Client: My target is a TetR family transcriptional regulator from Zymomonas: MEIMNISKQYKGIDRREAILEEAKRFFLEKGYAETSMSAIAAKVGGSKGTLWSHFPSKEALFRAVIERLAGEFHKVYTDLLNPQAEIEIALNQYGCHFCRNIIEPDKRALFRLAIVECWRFPEVGKIFYEAGPQTAMRKLASYFASAMEKKQIRQEDPEYAASFFLHSLCARSKASRLYNIPQGNLANKEEIEADVSQIVSLFLKAYAP

My starting design is a 65-residue minibinder: GLNYTNEEIKEMLQQFAEFESFEFDDDDSDDLGIDVDDLSEEQKEILAKLLSFFFMLFPRVLSRS

Predicted complex (target, then binder):
Amino acid sequence: MEIMNISKQYKGIDRREAILEEAKRFFLEKGYAETSMSAIAAKVGGSKGTLWSHFPSKEALFRAVIERLAGEFHKVYTDLLNPQAEIEIALNQYGCHFCRNIIEPDKRALFRLAIVECWRFPEVGKIFYEAGPQTAMRKLASYFASAMEKKQIRQEDPEYAASFFLHSLCARSKASRLYNIPQGNLANKEEIEADVSQIVSLFLKAYAP
Amino acid sequence: GLNYTNEEIKEMLQQFAEFESFEFDDDDSDDLGIDVDDLSEEQKEILAKLLSFFFMLFPRVLSRS
Repeated sequence: MEIMNISKQYKGIDRREAILEEAKRFFLEKGYAETSMSAIAAKVGGSKGTLWSHFPSKEALFRAVIERLAGEFHKVYTDLLNPQAEIEIALNQYGCHFCRNIIEPDKRALFRLAIVECWRFPEVGKIFYEAGPQTAMRKLASYFASAMEKKQIRQEDPEYAASFFLHSLCARSKASRLYNIPQGNLANKEEIEADVSQIVSLFLKAYAP
Repeated sequence: GLNYTNEEIKEMLQQFAEFESFEFDDDDSDDLGIDVDDLSEEQKEILAKLLSFFFMLFPRVLSRS
């Protein structure tokens, strides 16, 4: 029995994803305050009843948009933090990917939106922070807690270790910060790799068992 | 938690407004229209957490504008 061919009622799953994609565009273009569920329903077609069956409020719709985007983001980093890999290799891959990809346009635009809207709508800020930054810190801390348990690094506060590591990655070489150099060309890639390699080496020395 | 003074939050907001002006060529860059002194503690906590994490990701871009 094919799951996709049973009945027309399976259209609800396709409708949900279509709604989320259009909602993202509305939030990015109009902001949270000016986004209307009725306007989204009109854009994707079908009845408002279908929209409300998936998302009973604008807050619920925003949460689903953010959680989908964050989930895709976190899956990549979870895969890179492979507990079967040597820790130095895992942290280098994590750090290089992080530094190369922190400026993804839709995620950055939603981050900006969360900042400018959270004073009026605290739920917007809370949803974004919990799904994105807070989850990223927790997952990295969980990886370090496991590494400490395995004695790959010495036992310390894993949340502090995660915070320290991320801050070190973000405080990249003086040259990048002074010249405001765009990321993504080959010379910048090699600079990122060298910076990350040095940061990981220093971190592992500081946390040596 | 993180404890930021109203003045620290105002400084972070000013730096963020300068970042917005630079990135989006927005002439209305000096003020986001947020009065920190009127915010609840919950509003300030969320805003400070978001701004703090934002400036971890994009350090020093705004300090020289």

How does it sit?

Consultant: Every structure and binding effect here is computed, not measured. Binder helix 2 lays L50, F53, F54 and L57 across a largely hydrophobic patch around target F111 and I115. Helix 1 adds F16, while its E20 and E23 form salt bridges with target R112 and R108, respectively. A binder loop covers target W119, and helix 3 puts R60 near target R177. Throughout, residues numbered above 65 are the target's.

Client: Is F16L with P59Y likely to strengthen binding?

Consultant: No, it probably weakens it greatly. F16 rests on target R112, I115 and V116, while P59 in helix 3 only grazes C170 and R177. The variant cannot be placed reliably, so its contacts offer no explanation.

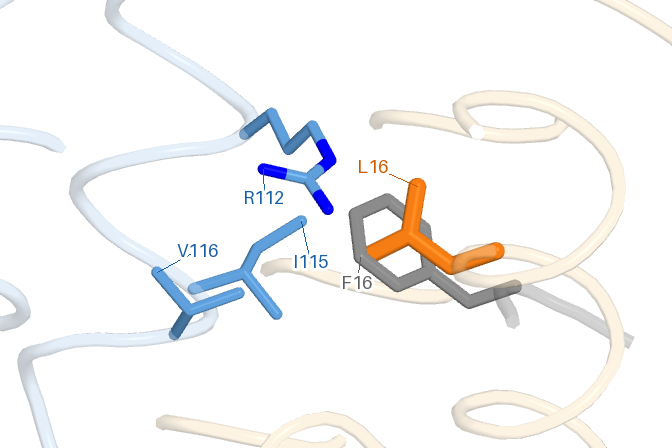
F16L beside target R112, I115 and V116, with the old side chain gray, the new one orange and target residues blue. In every panel, a dashed line is a polar contact in that particular model; the text goes by what most predictions agree on, which may be fewer bonds.

Client: Does the E23F, K49S and M56D variant bind less or more avidly than the best design so far?

Consultant: Far less avidly, by prediction. The original residues pair with target R108, lean on Y129 and meet L166, H167 and C170, respectively. No dependable pose emerges, though losing a charge pair and nonpolar contact together may be costly.

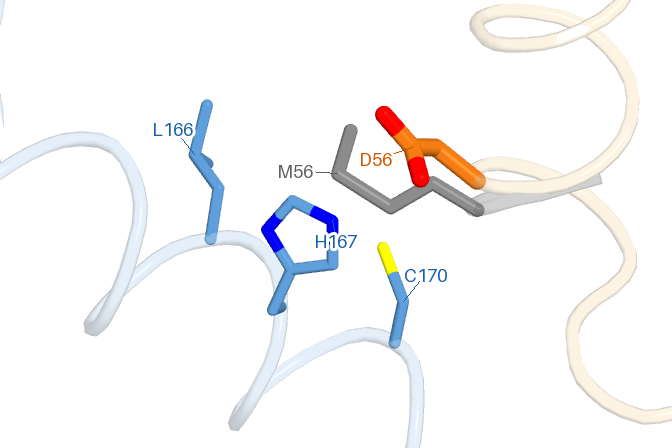
M56D laid onto the earlier design's pose, near target L166, H167 and C170.

Client: If we make F53W, M56Q and R60Y, do we lose affinity?

Consultant: Yes, predicted affinity falls. W53 keeps the contacts with target F111, P133 and M137. Q56 hydrogen-bonds to H167 but leaves L166 and C170, and Y60 loses touch with R177. Reduced hydrophobic contact at 56 may outweigh any relief of charge repulsion.

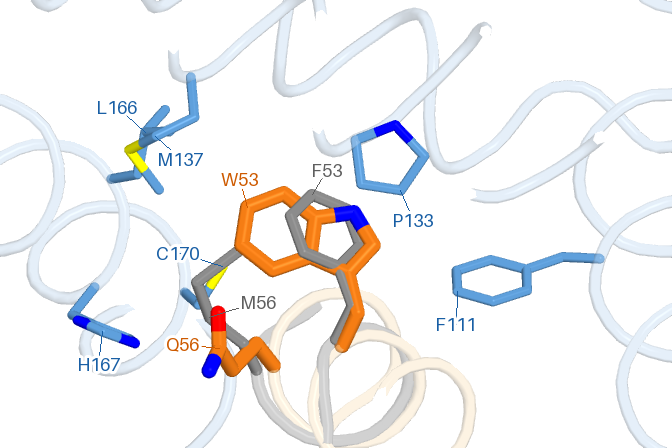
F53W and M56Q with target F111, P133, M137, L166, H167 and C170.

Client: Does the binder bind better with I34F, L39V and L57M?

Consultant: No, about the same in the model. Both loop positions still touch target W119. M57 keeps F111, trades F98 for I102 and makes a backbone hydrogen bond to S176. The pose shifts and E23 loses its salt bridge, but these hydrophobic exchanges seem tolerated together.

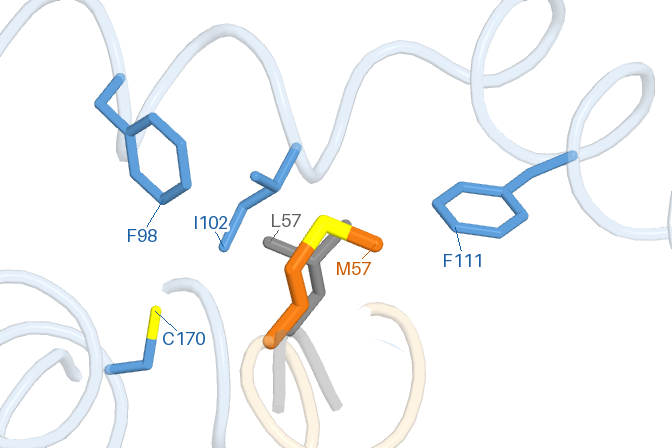
L57M among target F98, I102, F111 and C170.

Client: True or false: with M56D and P59G, the binder no longer binds as well as the best design so far.

Consultant: True, it is predicted to bind less well. D56 hydrogen-bonds to target H167 and, through its backbone, to K174, but gives up L166 and C170, as glutamine does. Polar bonds may be poor compensation here, and G59, which only brushes K174, could also loosen helix 3.

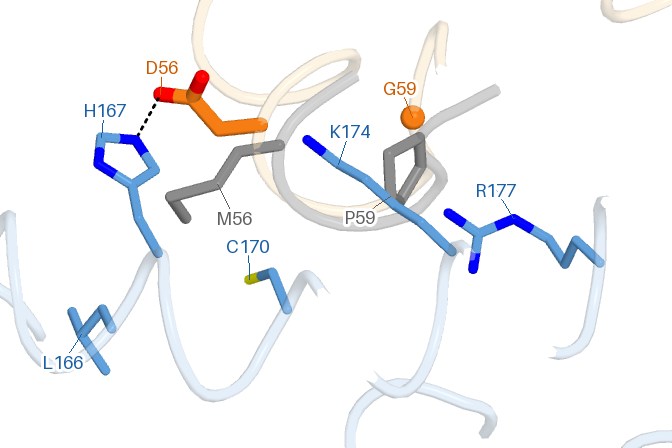
M56D and P59G near target L166, H167, C170, K174 and R177.

Client: Is F22E with F58Y likely to strengthen binding?

Consultant: No, probably neutral. Position 22 in helix 1 has no lasting target contact either way. In the loop after helix 2, Y58 keeps target R108, exchanges I103 for F111 and hydrogen-bonds to the I102 backbone, without a net benefit for the pair.

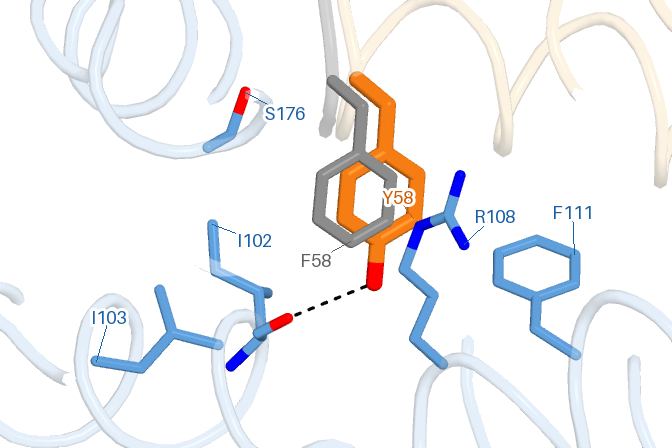
F58Y with target I102, I103, R108, F111 and S176.

Client: Does the F19E and I34Q variant bind less or more avidly?

Consultant: About equally avidly, by prediction. Position 19 lets go of target R108, and 34 of W119. Binder L13 and L47 now reach W119, and E42 pairs with target K126, which may compensate.

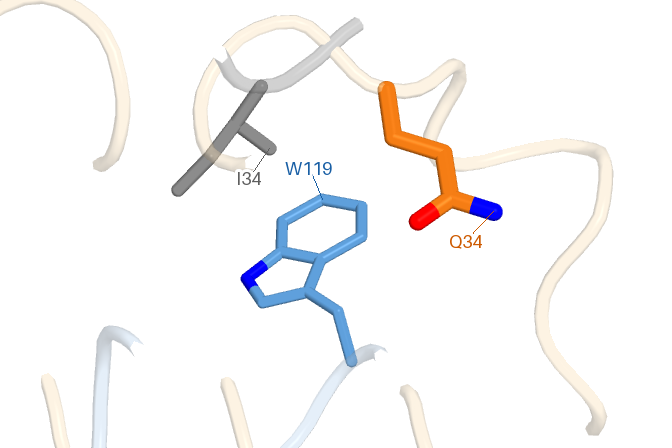
I34Q beside target W119.

Client: If we make F16I and Q43M, do we lose affinity?

Consultant: Yes, computed affinity falls. I16 holds target R112 and I115 but misses V116. M43 in helix 2 touches C118 and P122, yet lacks the amide that hydrogen-bonds to the W119 backbone. Either loss could matter.

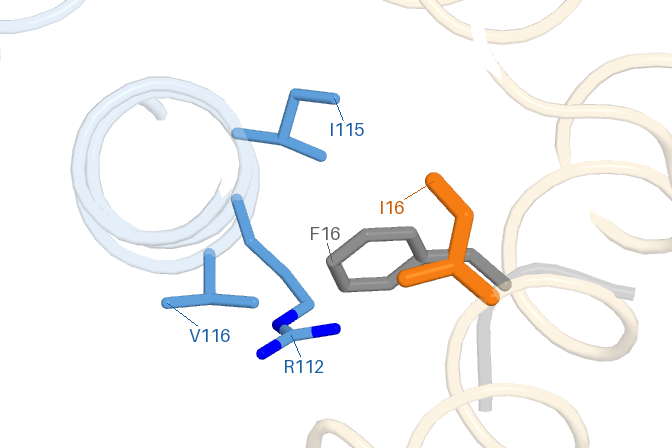
F16I against target R112, I115 and V116.

Client: Does it bind better with E20R, G33A and F58R?

Consultant: No, it is expected to bind far worse. R20 turns the salt bridge with target R112 into a meeting of positive charges, R58 abandons I103 and R108, and loop residue 33 loses a faint touch on W119. The pose shifts, and helix 2 sheds contacts with F111 and I115. Adding arginines near target arginines plausibly hurts.

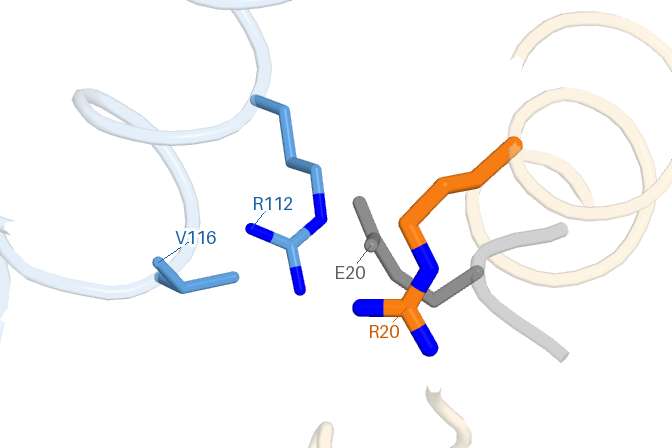
E20R near target R112 and V116.

Client: True or false: with F19W, L47W and M56R, it no longer binds as well.

Consultant: True, predicted binding is much weaker. F19 originally meets target R108, L47 meets C118, and M56 lies against L166, H167 and C170. Bulkier replacements may not fit, but with no trustworthy pose that remains a guess.

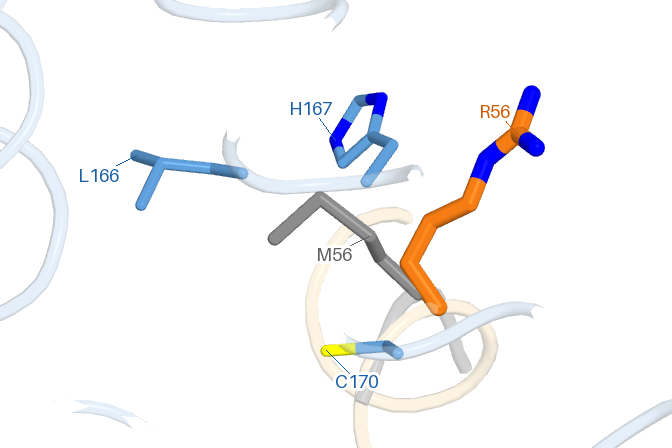
M56R beside target L166, H167 and C170.

Client: Is F53I with P59Q likely to strengthen binding?

Consultant: No, probably neutral. I53 retains target F111 and P133 and swaps M137 for Y129, while Q59 drops proline's marginal contacts. An aromatic ring at 53 appears dispensable.

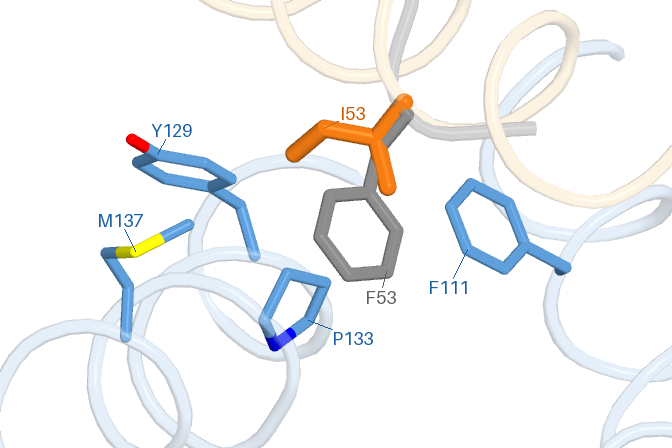
F53I among target F111, Y129, P133 and M137.

Client: Does the F16Y and F54V variant bind less or more avidly?

Consultant: Less avidly, in the model. Y16 keeps target I115 but loses R112 and V116, and the shorter V54 keeps F111 but loses I115. Both thin the coverage of this patch, a likely cause.

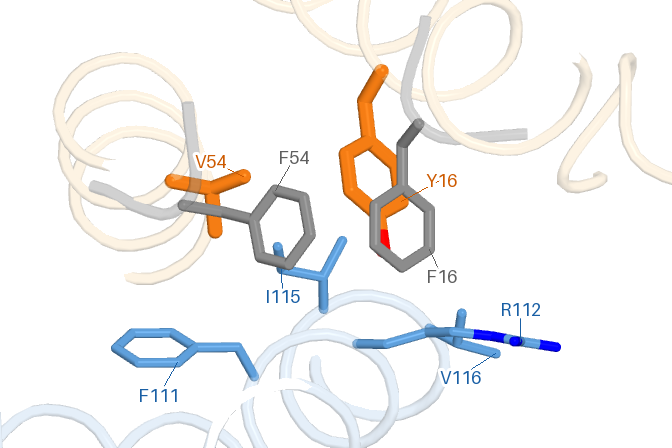
F16Y and F54V with target F111, R112, I115 and V116.

Client: If we make I46L, F53S and R60E, do we lose affinity?

Consultant: No, we are predicted to gain it, and this becomes the best design so far. L46 in helix 2 adds target P122 to C118, G125 and K126. E60 replaces repulsion from R177 with a salt bridge, while little S53 retains only P133. Better fit and charge pairing may both help, but their shares are unknown. All three substitutions carry forward.

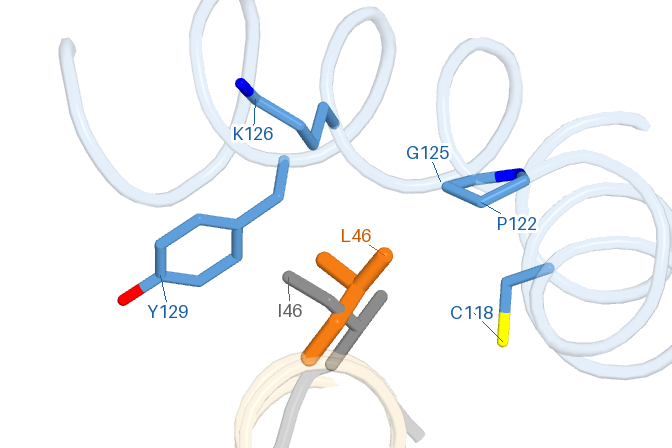
I46L with target C118, P122, G125, K126 and Y129.

Client: Does that design bind better with L46I, L50N and E60G?

Consultant: No, far worse by prediction. L50 spans target A114, I115, C118, G125 and Y129, whereas N50 only hydrogen-bonds to the G125 backbone. G60 forfeits the R177 salt bridge, and I46 keeps leucine's partners. A polar amide in the hydrophobic center is a plausible culprit, though not an isolated one.

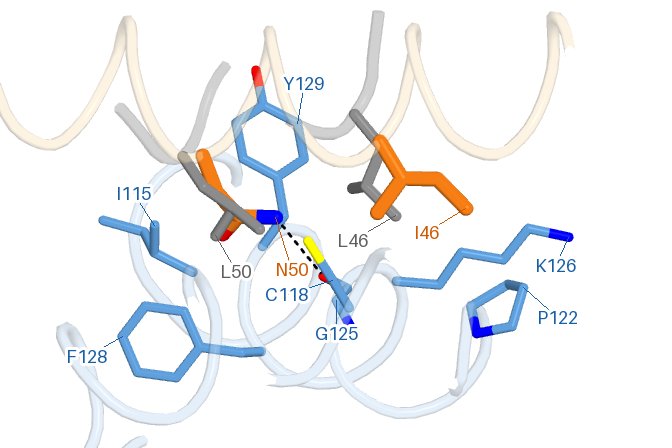
L50N and L46I with target I115, C118, P122, G125, K126, F128 and Y129.

Client: True or false: with F16G, L47S and P59I, it no longer binds as well as the best design so far.

Consultant: True, expected binding drops sharply, and no reliable placement emerges. The substitutions remove the ring on target R112, I115 and V116, the leucine on C118 and the proline on K174. Glycine may also destabilize helix 1.

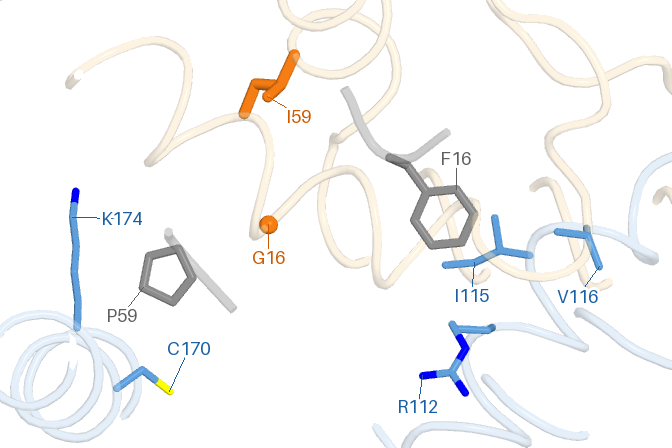
P59I and F16G laid onto the earlier design's pose, near target R112, I115, V116, C170 and K174.

Client: Is L32P with L50I likely to strengthen binding?

Consultant: No, it probably weakens it. Loop residue L32 rests on target V116, which P32 merely skims. I50 gains F128 but loses C118, as does neighboring binder L46. Isoleucine's branching near the backbone may fit less well, or proline may distort the loop.

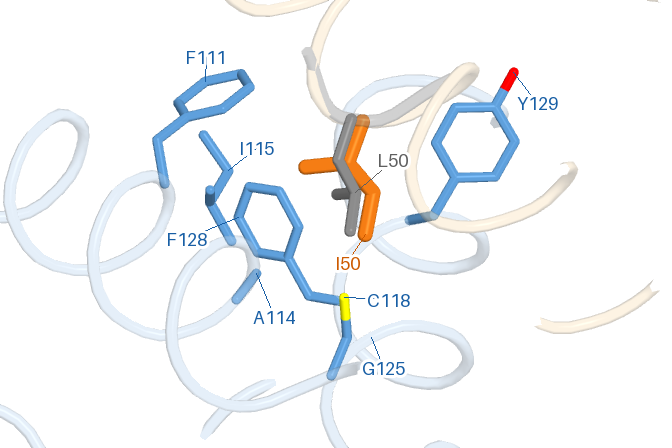
L50I among target F111, A114, I115, C118, G125, F128 and Y129.

Client: Does the I34A and L46V variant bind less or more avidly?

Consultant: Far less avidly, as modelled. A34 hardly reaches target W119, and V46 keeps G125 but loses C118, P122 and K126. Binder Q43 also loses its hydrogen bond. Since the earlier I34Q variant tolerates leaving W119, the shortened residue 46 is the likelier cause.

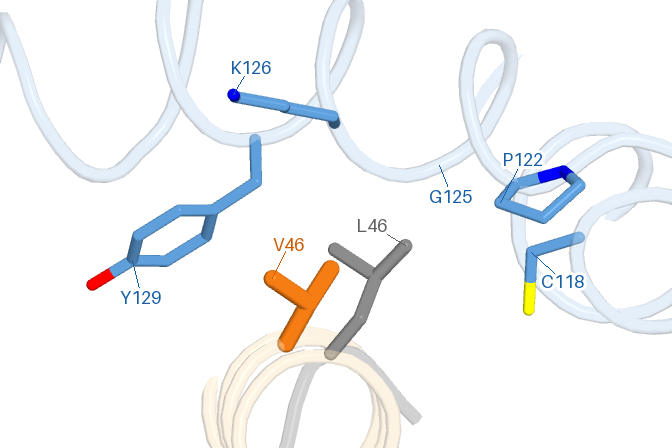
L46V near target C118, P122, G125, K126 and Y129.

Client: If we make L57F and F58Y, do we lose affinity?

Consultant: No, predicted affinity rises, and both substitutions are kept. F57 holds target F98, I102 and F111 and extends to P133. Y58 keeps R108, adds I102 and F111, and hydrogen-bonds to the I102 backbone. The earlier F58Y variant is neutral, so the gain may come from the larger F57 or from the two rings together.

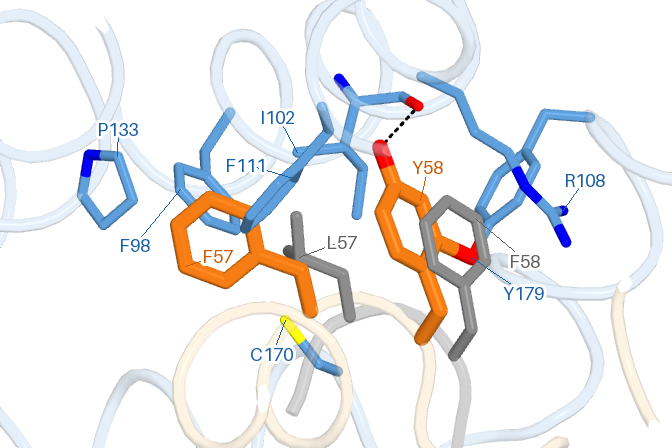
L57F and F58Y with target F98, I102, R108, F111, P133, C170 and Y179.

Client: Which design is best overall?

Consultant: The predictions favor the starting design with I46L, F53S, L57F, F58Y and R60E, whose interface is modelled confidently: GLNYTNEEIKEMLQQFAEFESFEFDDDDSDDLGIDVDDLSEEQKELLAKLLSSFFMFYPEVLSRS

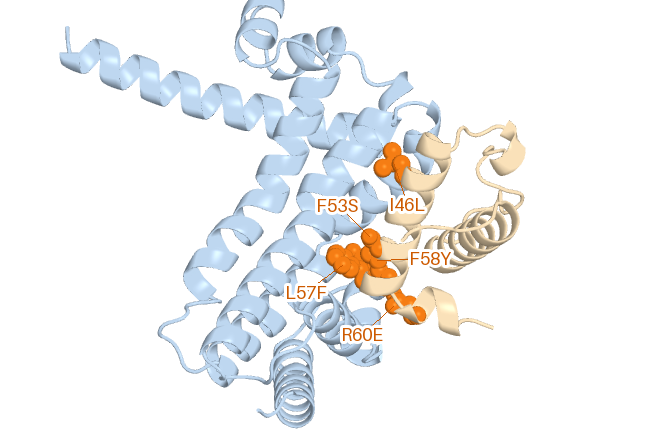
The whole final complex, with the target pale blue, the binder pale orange and side chains that differ from the start as orange spheres.

Client: What does this target want from a binder?

Consultant: The predictions favor a hydrophobic face on helix 2: leucines at 46 and 50 around target C118 and G125, F54 over F111 and I115, and methionine at 56 near H167. Aromatic residues at 57 and 58 suit the patch around target I102. On helix 1, they favor phenylalanine at 16 and an acid at 20 facing target R112. Glutamate at 60 may help near target R177, although that salt bridge does not persist in the final model. Binder positions 19, 34 and 53 look more forgiving.

They disfavor shortening 46 or 54, a polar residue at 50 or 56, replacing F16, and positive charge beside the target's arginines. Because the substitutions come in groups, each preference is an inference.